# Fitting a nanobody to the ribosomal silencing factor RsfS

The nanobody covers a face of bacterial RsfS where β-strands, flanked by loops and helices, display a mixture of hydrophobic and acidic side chains. Every structure and outcome here comes from computation, and none from laboratory measurement.

Target sequence: MTEEDAYKTARQVVEYALTKKAQDIWLMHIGHLSSIADYFVICQGDSEVQVRAIADAIVDGMQDEGVQVWHREGYDYLHWVLLDYVDVVVHVFHKDTRPFYGLERLWGDAEKEIFSE

Starting nanobody: QVQLQESGGGLVQPGSSLRLSCAASGFSFRLYNMHWVRQAPGKGPEWVSIIENYLGDTNYATSVKGRFSISRDNPSKTLYLQMNSLRPEDSAVYYCAREPFGDGVDYEKGEFPYRGQGTQVTVSS

Predicted structure:
């Protein structure tokens, strides 16, 4: 079942984000609310350098697992990086740009898991 | 890189219908709100319509509400604008535009840096 595989992918993404000390990580189940993806992973870094490091850790780590990113966006500005893994969509925000009341509030009914170190 | 290509414009008489298409590539089309914007000669850009990515909700400028219908097909990465009951004042170059994430762009002023080359719609007798 692709949703179970998507959850495993989302959890792997969280593990790689934590290796670069990503903060306020939210794993959100949205598949029952929308057909655009099964899960969102939302996290933040304190600086553009850390946002890049988090995004790179995810892309490189998932590639080592044999999972290729479909599309990636936002690398030229590093305030909102999007990594599209089809069933899992990853959002890496700069702390100053994270629309906390945007994505989290838009999907307020979504089941979520929160991770921090 | 973001690419948007509009098509389907033409010269038509008042009361006619046209359907515009926009082929998208180079980004995750399904994850973005998409807009139609138009610009008549000698005028600033005018926002026409939005279709949202999450639930597909739509909205329209008052001048076109009830006559135009925006839609999208995420598998084919295509945005559409069905234009019915066309009037001479609808004559413009029509652009499809991707809404950027969180970069401070003011959509009410027609600031859409990710847009195509446009397709000309001319409504005259």
């Amino acid at each position: 079942m692709t949703e179970e595989d998507a959850y495993k992918t989302a959890r792997q993404v969280v593990e790689y984000a934590l290796t670069k000390k990503a903060q306020d990580i939210w794993l959100m189940h949205i598949g029952h609310l929308s057909s655009i993806a099964d899960y969102f992973v939302i996290c933040q870094g304190d600086s553009e350098v850390q946002v890049r490091a988090i995004a790179d850790a995810i892309v490189d780590g998932m590639q080592d697992e044999g999972v290729q990113v479909w599309h990636r966006e936002g690398y030229d500005y590093l305030h909102w990086v999007l990594l599209d893994y089809v069933d899992v969509v990853v959002h890496v925000f700069h702390k100053d740009t994270r629309p906390f009341y945007g994505l989290e509030r838009l999907w307020g009914d979504a089941e979520k898991e929160i991770f921090s170190e | 890189q973001v690419q948007l290509q509009e098509s389907g414009g033409g010269l038509v008489q008042p009361g006619s219908s046209l359907r515009l298409s926009c082929a998208a590539s180079g980004f995750s089309f399904r994850l973005y709100n998409m807009h139609w914007v138009r610009q008549a000669p000698g005028k600033g850009p005018e926002w026409v319509s939005i279709i949202e990515n999450y639930l597909g909700d739509t909205n329209y400028a008052t001048s076109v509400k009830g006559r135009f219908s925006i839609s999208r097909d995420n598998p084919s990465k295509t945005l559409y604008l069905q234009m019915n009951s066309l009037r001479p004042e609808d004559s413009a170059v029509y652009y499809c535009a991707r809404e950027p994430f969180g970069d401070g762009v003011d959509y009410e002023k027609g600031e859409f840096p990710y847009r195509g080359q446009g397709t000309q719609v001319t409504v005259s007798s």

Numbering is sequential along each chain, with no antibody scheme. Each round mutates the incumbent, the best design so far, in its binding loops (CDR1 to CDR3) and is compared with it.

## Round 1: F to I at position 27, R to E at position 30

Q: What follows from removing a ring and reversing a charge in CDR1?

A: The variant ranks worse, with no reliable bound structure. Binder F27 only grazes target H71 and E73, but R30 forms a salt bridge with target D84 and hydrogen-bonds to the backbone of I36 and V86. Glutamate cannot donate those bonds and would probably repel D84, though either mutation may contribute.

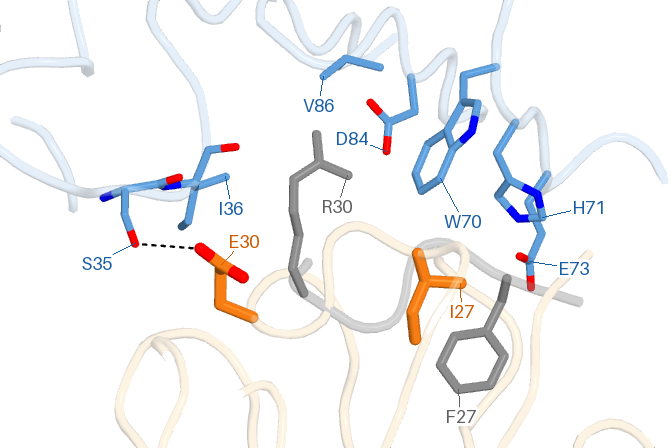
R to E at position 30 and F to I at position 27, old side chains gray and new orange, with target I36, E73 and D84 in blue. Only one of the repeated predictions is pictured each time, with dashes for its possible hydrogen bonds; the description keeps to bonds found in a majority of the models.

## Round 2: F to H at position 27, S to N at position 28

Q: How do histidine and asparagine fare side by side?

A: They are expected to reduce affinity. In the incumbent, binder S28 hydrogen-bonds to target D84 and, through its backbone, to E73. The longer asparagine may spoil that geometry, but the variant's placement is too uncertain to tell.

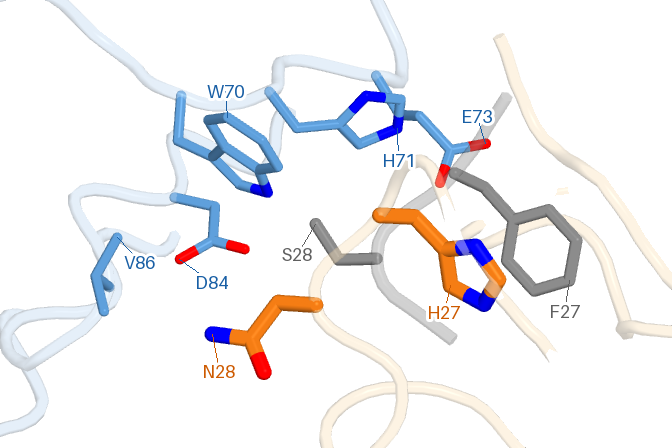
S to N at position 28 and F to H at position 27, near target H71, E73 and D84.

## Round 3: F to L at position 27, F to K at position 101

Q: What if two phenylalanines become leucine and lysine?

A: This design ranks worse and cannot be placed confidently. Binder F27 makes little contact, whereas F101 rests against target W80. A charged lysine plausibly suits that hydrophobic spot poorly, although it is not tested alone.

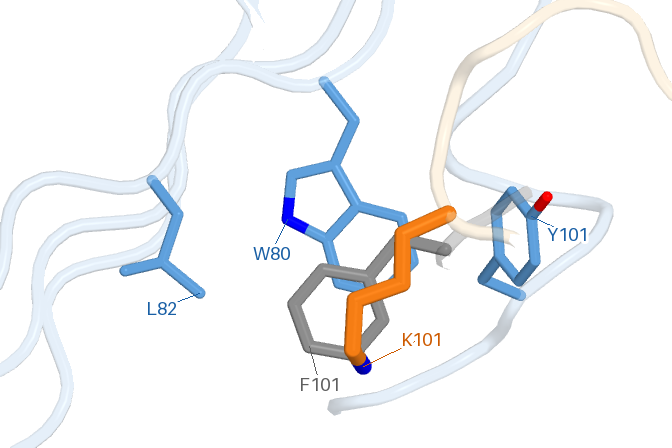
F to K at position 101, with target W80, L82 and Y101.

## Round 4: G to L at position 26, F to L at position 27

Q: What do adjacent leucines do to CDR1?

A: The ranking is about unchanged, so the incumbent stays. Binder G26 and F27 only brush target H71 and E73. In the variant the nanobody shifts, with L27 lying against target W70 and L26 finding no steady partner. A ring at position 27 appears dispensable in this pairing.

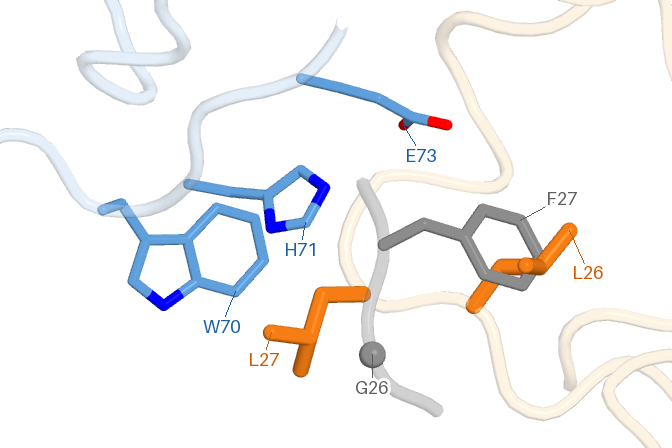
G to L at position 26 and F to L at position 27, beside target W70, H71 and E73.

## Round 5: R to S at position 30, L to H at position 31

Q: How does a serine and histidine pair compare?

A: Predicted affinity falls, and no clear binding mode emerges. Serine is probably too short to replace binder R30's bonds to target D84, I36 and V86. Histidine also brings polarity where binder L31 nestles among target I36, L82, D84 and V89, a mostly hydrophobic group.

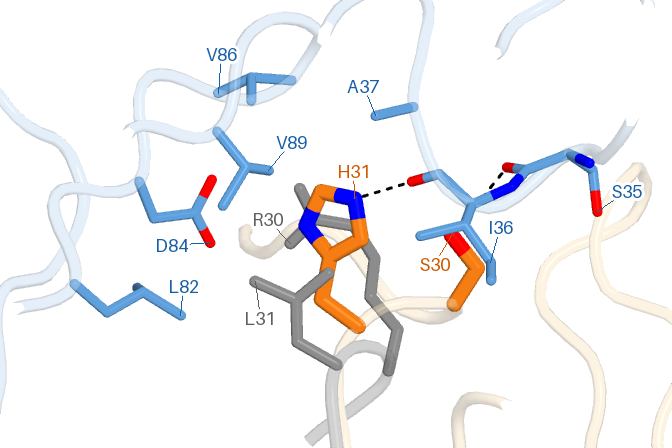
R to S at position 30 and L to H at position 31, among target I36, L82, D84 and V89.

## Round 6: L to Y at position 31, F to L at position 101

Q: What happens when CDR1 gains a ring and CDR3 gives one up?

A: The result ranks worse, without a dependable structure. Tyrosine may crowd binder L31's niche beside target L82 and V89, while leucine offers target W80 less surface than binder F101 does. This round cannot separate the two.

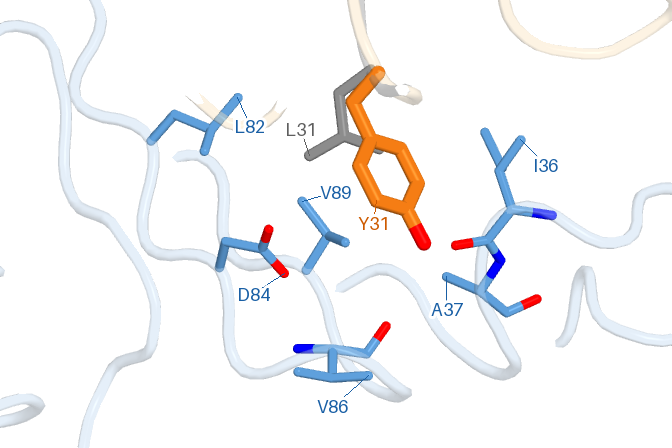
L to Y at position 31, overlaid on the incumbent's pose near target I36, L82 and V89.

## Round 7: Y to A at position 54, R to L at position 98

Q: What comes of smaller, nonpolar residues in CDR2 and CDR3?

A: These mutations are expected to reduce affinity, and the complex becomes uncertain. Binder Y54 lies against target I36, F40, L106 and W107, while binder R98 forms a salt bridge with target E73. Alanine lacks the ring and leucine the charge, so either loss could matter.

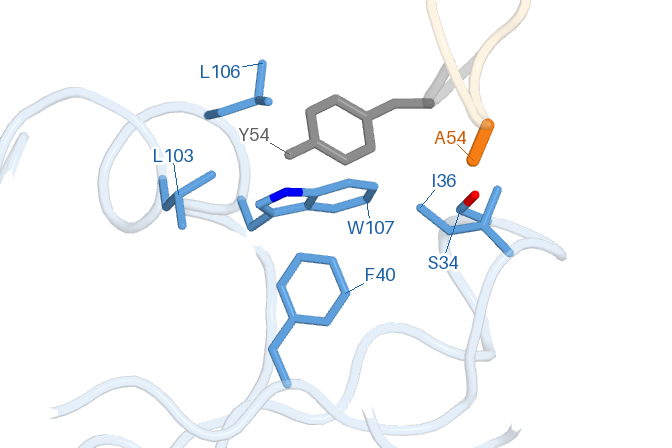
Y to A at position 54, overlaid on the incumbent's pose with target I36, F40, L106 and W107.

## Round 8: L to Y at position 31, N to Y at position 53

Q: How are two added tyrosines received?

A: The design ranks worse, with no convincing placement. Binder N53 only skims target I36, whereas L31 is well surrounded. Both variants carrying Y31 fall behind, suggesting limited room there, though each has a second mutation.

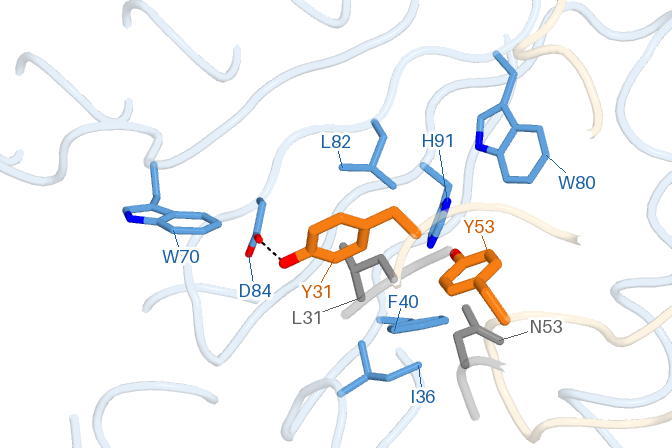
L to Y at position 31 and N to Y at position 53, with target I36, F40, L82 and D84.

## Round 9: Y to F at position 32, G to F at position 104

Q: And what of two added phenylalanines?

A: This variant ranks far better and becomes the incumbent, carrying both mutations forward. Binder F32 gives up tyrosine's hydrogen bond to target E73 but still lies against it, and now meets L82, a good partner for a nonpolar ring. Binder F104, like the glycine, has no steady contact.

Elsewhere, binder S28 gains packing against target H71, binder L55 against target L106, and binder F101 against target E73, while binder L31 loses target I36. Broader packing may explain the gain, but neither mutation can claim it alone.

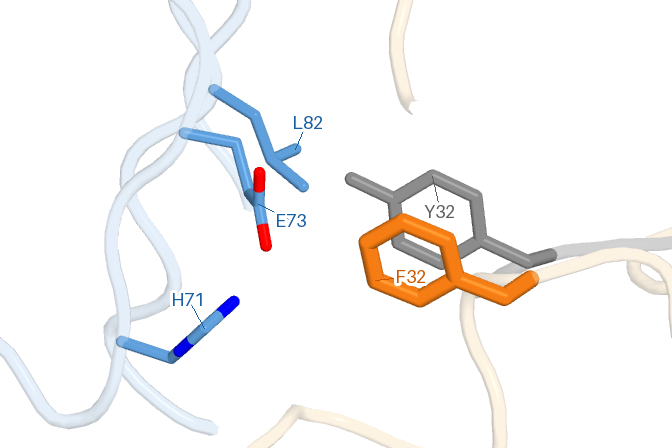
Y to F at position 32, beside target H71, E73 and L82.

## Round 10: L to I at position 31, F to Y at position 101

Q: How much do two conservative substitutions matter?

A: They are expected to reduce affinity sharply, leaving no trustworthy structure. Binder L31 fits against target L82, D84 and V89, and binder F101 against target E73, G74, W80 and L82. Isoleucine's earlier branch or tyrosine's hydroxyl may disturb a close fit.

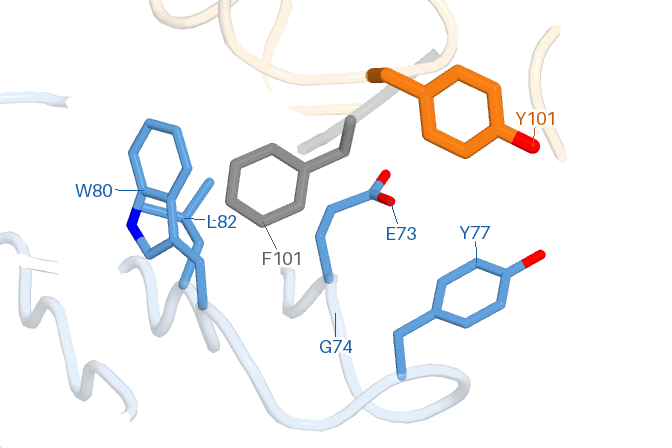
F to Y at position 101, overlaid on the incumbent's pose with target E73, G74, W80 and L82.

## Round 11: F to P at position 101, F to I at position 104

Q: What if CDR3 takes proline and isoleucine?

A: It ranks far worse. Of binder F101's partners, proline keeps only target W80, and position 104 still has no steady contact. Binder L31 regains target I36, but binder S28, F32 and L55 lose their packing against target H71, E73 and L106, respectively. Proline may reshape the loop and unsettle the wider interface.

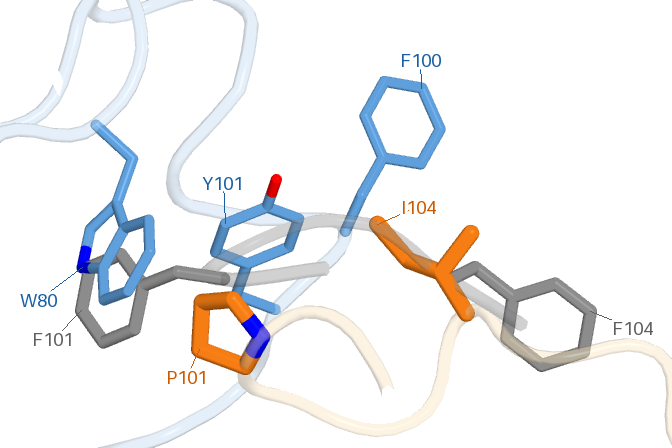
F to P at position 101 and F to I at position 104, with the incumbent overlaid on the new pose near target W80, F100 and Y101.

## Round 12: N to P at position 53, F to L at position 101

Q: What about proline in CDR2 and leucine in CDR3?

A: Predicted affinity holds roughly level, and the incumbent remains. Binder P53 grazes target I36 as asparagine does. Binder L101 loses target G74 but keeps E73, W80 and L82, so leucine seems an adequate hydrophobic substitute. That casts more suspicion on Y31 in round 6.

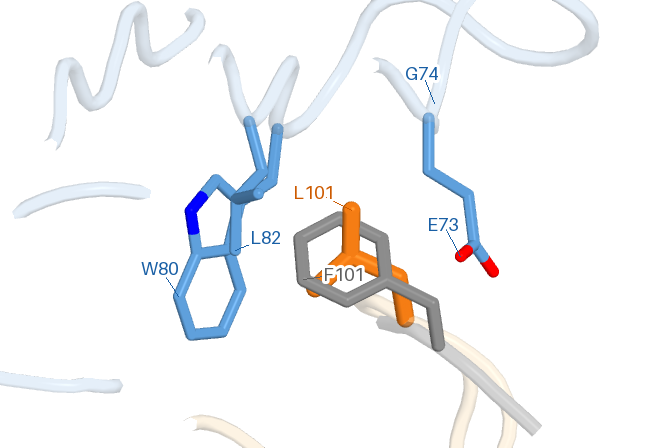
F to L at position 101, against target E73, G74, W80 and L82.

## Round 13: S to E at position 28, Y to L at position 54

Q: Where do glutamate in CDR1 and leucine in CDR2 lead?

A: To a far worse ranking and an unresolved binding mode. Binder S28 touches target H71 and hydrogen-bonds to D84, which glutamate would probably repel. Leucine may also underfill binder Y54's place among target I36, F40, L106 and W107.

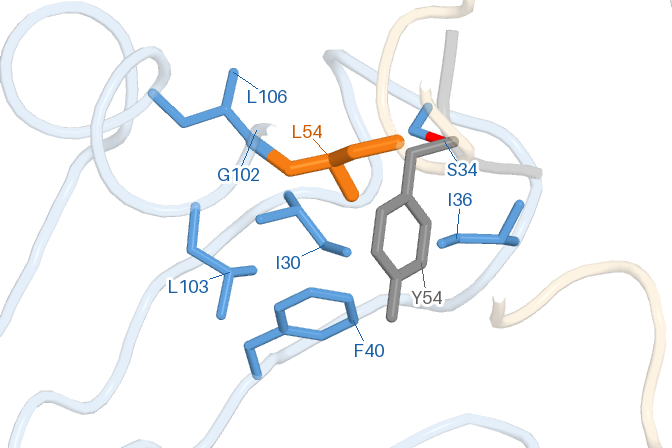
Y to L at position 54, near target I36, F40 and L106.

## Round 14: S to H at position 28, D to W at position 103

Q: What happens when two small side chains become rings?

A: A large drop in affinity is expected, with no secure placement. Histidine may be too bulky for binder S28's spot by target H71 and D84. Binder D103 scarcely reaches target Y101, so its contacts say little about tryptophan's effect.

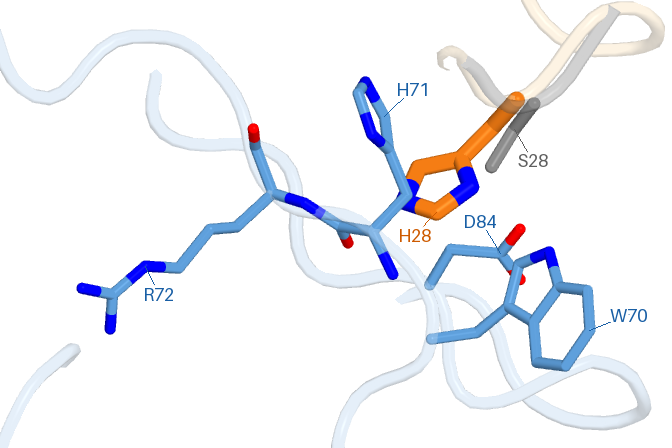
S to H at position 28, overlaid on the incumbent's pose with target W70, H71 and D84.

## Round 15: L to F at position 55, F to L at position 101

Q: What if CDR2 and CDR3 trade leucine and phenylalanine?

A: The exchange is expected to enhance affinity, and both mutations enter the incumbent. Binder L55 touches target L106, whereas the broader F55 also reaches W107. Binder L101 again keeps target E73, W80 and L82 while losing G74. Given round 12's level result, F55 is the likelier contributor, though it is not tested alone.

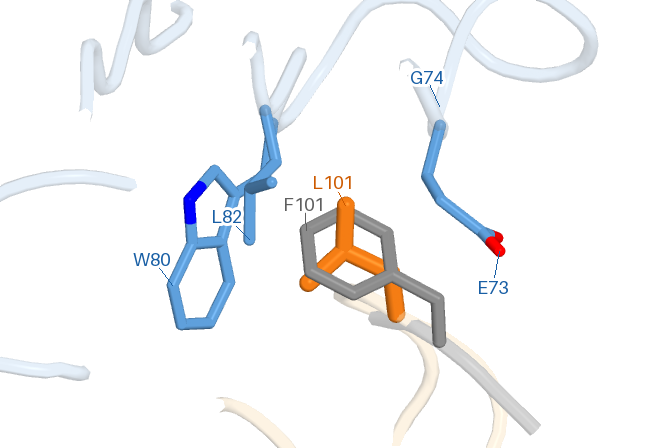
F to L at position 101, with target E73, G74, W80 and L82.

## Round 16: S to H at position 28, D to W at position 103

Q: How does this pair fare on the new incumbent?

A: Again it ranks far worse and cannot be positioned reliably. Binder S28 sits against target H71 and D84, hydrogen-bonding to the latter, while binder D103 only brushes target Y77 and Y101. Crowding at position 28 remains plausible but unproven.

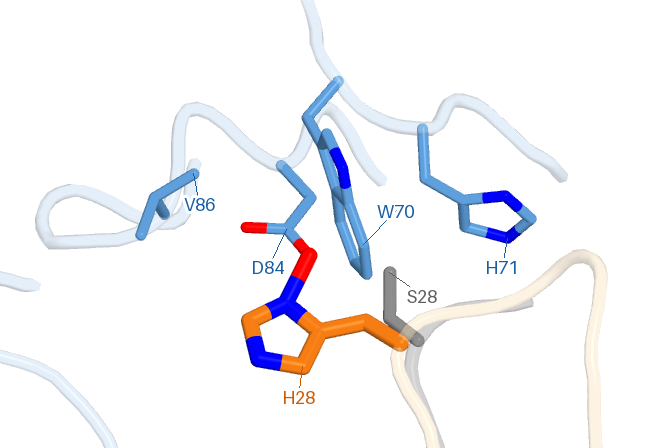
S to H at position 28, beside target W70, H71, D84 and V86.

## What RsfS wants from a binder

The best design is that of round 15, with F32, F55, L101 and F104. It ranks far better than the start, and its predicted interface is moderately confident.

Final nanobody: QVQLQESGGGLVQPGSSLRLSCAASGFSFRLFNMHWVRQAPGKGPEWVSIIENYFGDTNYATSVKGRFSISRDNPSKTLYLQMNSLRPEDSAVYYCAREPLGDFVDYEKGEFPYRGQGTQVTVSS

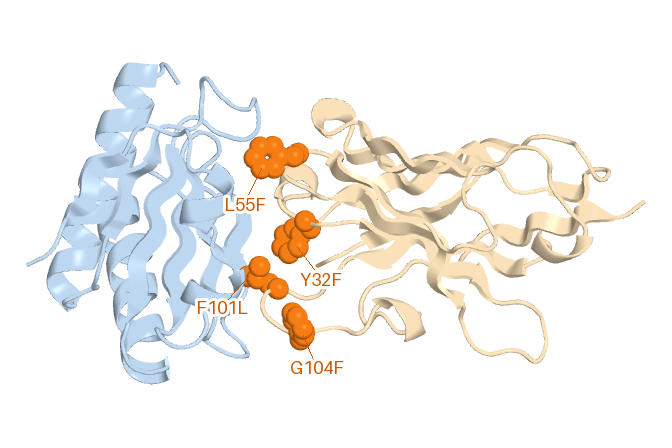
The final complex, with RsfS pale blue, the nanobody pale orange and side chains that differ from the start as orange spheres.

The predictions favor polar partners for the target's acids: a small hydrogen-bonding S28 and a positive R30 for target D84, and a positive R98 for target E73.

They also favor hydrophobic side chains of the proper shape. Binder L31 fits by target L82 and V89, and binder F32 lies against target E73. Aromatic binder residues 54 and 55 cover target L106 and W107, while leucine or phenylalanine at binder position 101 suits target W80 and L82. In the final model, binder F104 also meets target F100, framework K77 meets target W70, and the binder's G102 backbone hydrogen-bonds to target Y101, though their separate value is unknown.

Because the mutations come in pairs, the cautions are inferences. The predictions disfavor bulk or negative charge at binder position 28, losing either arginine, reshaping L31, removing the ring at 54, and lysine, proline or tyrosine at 101.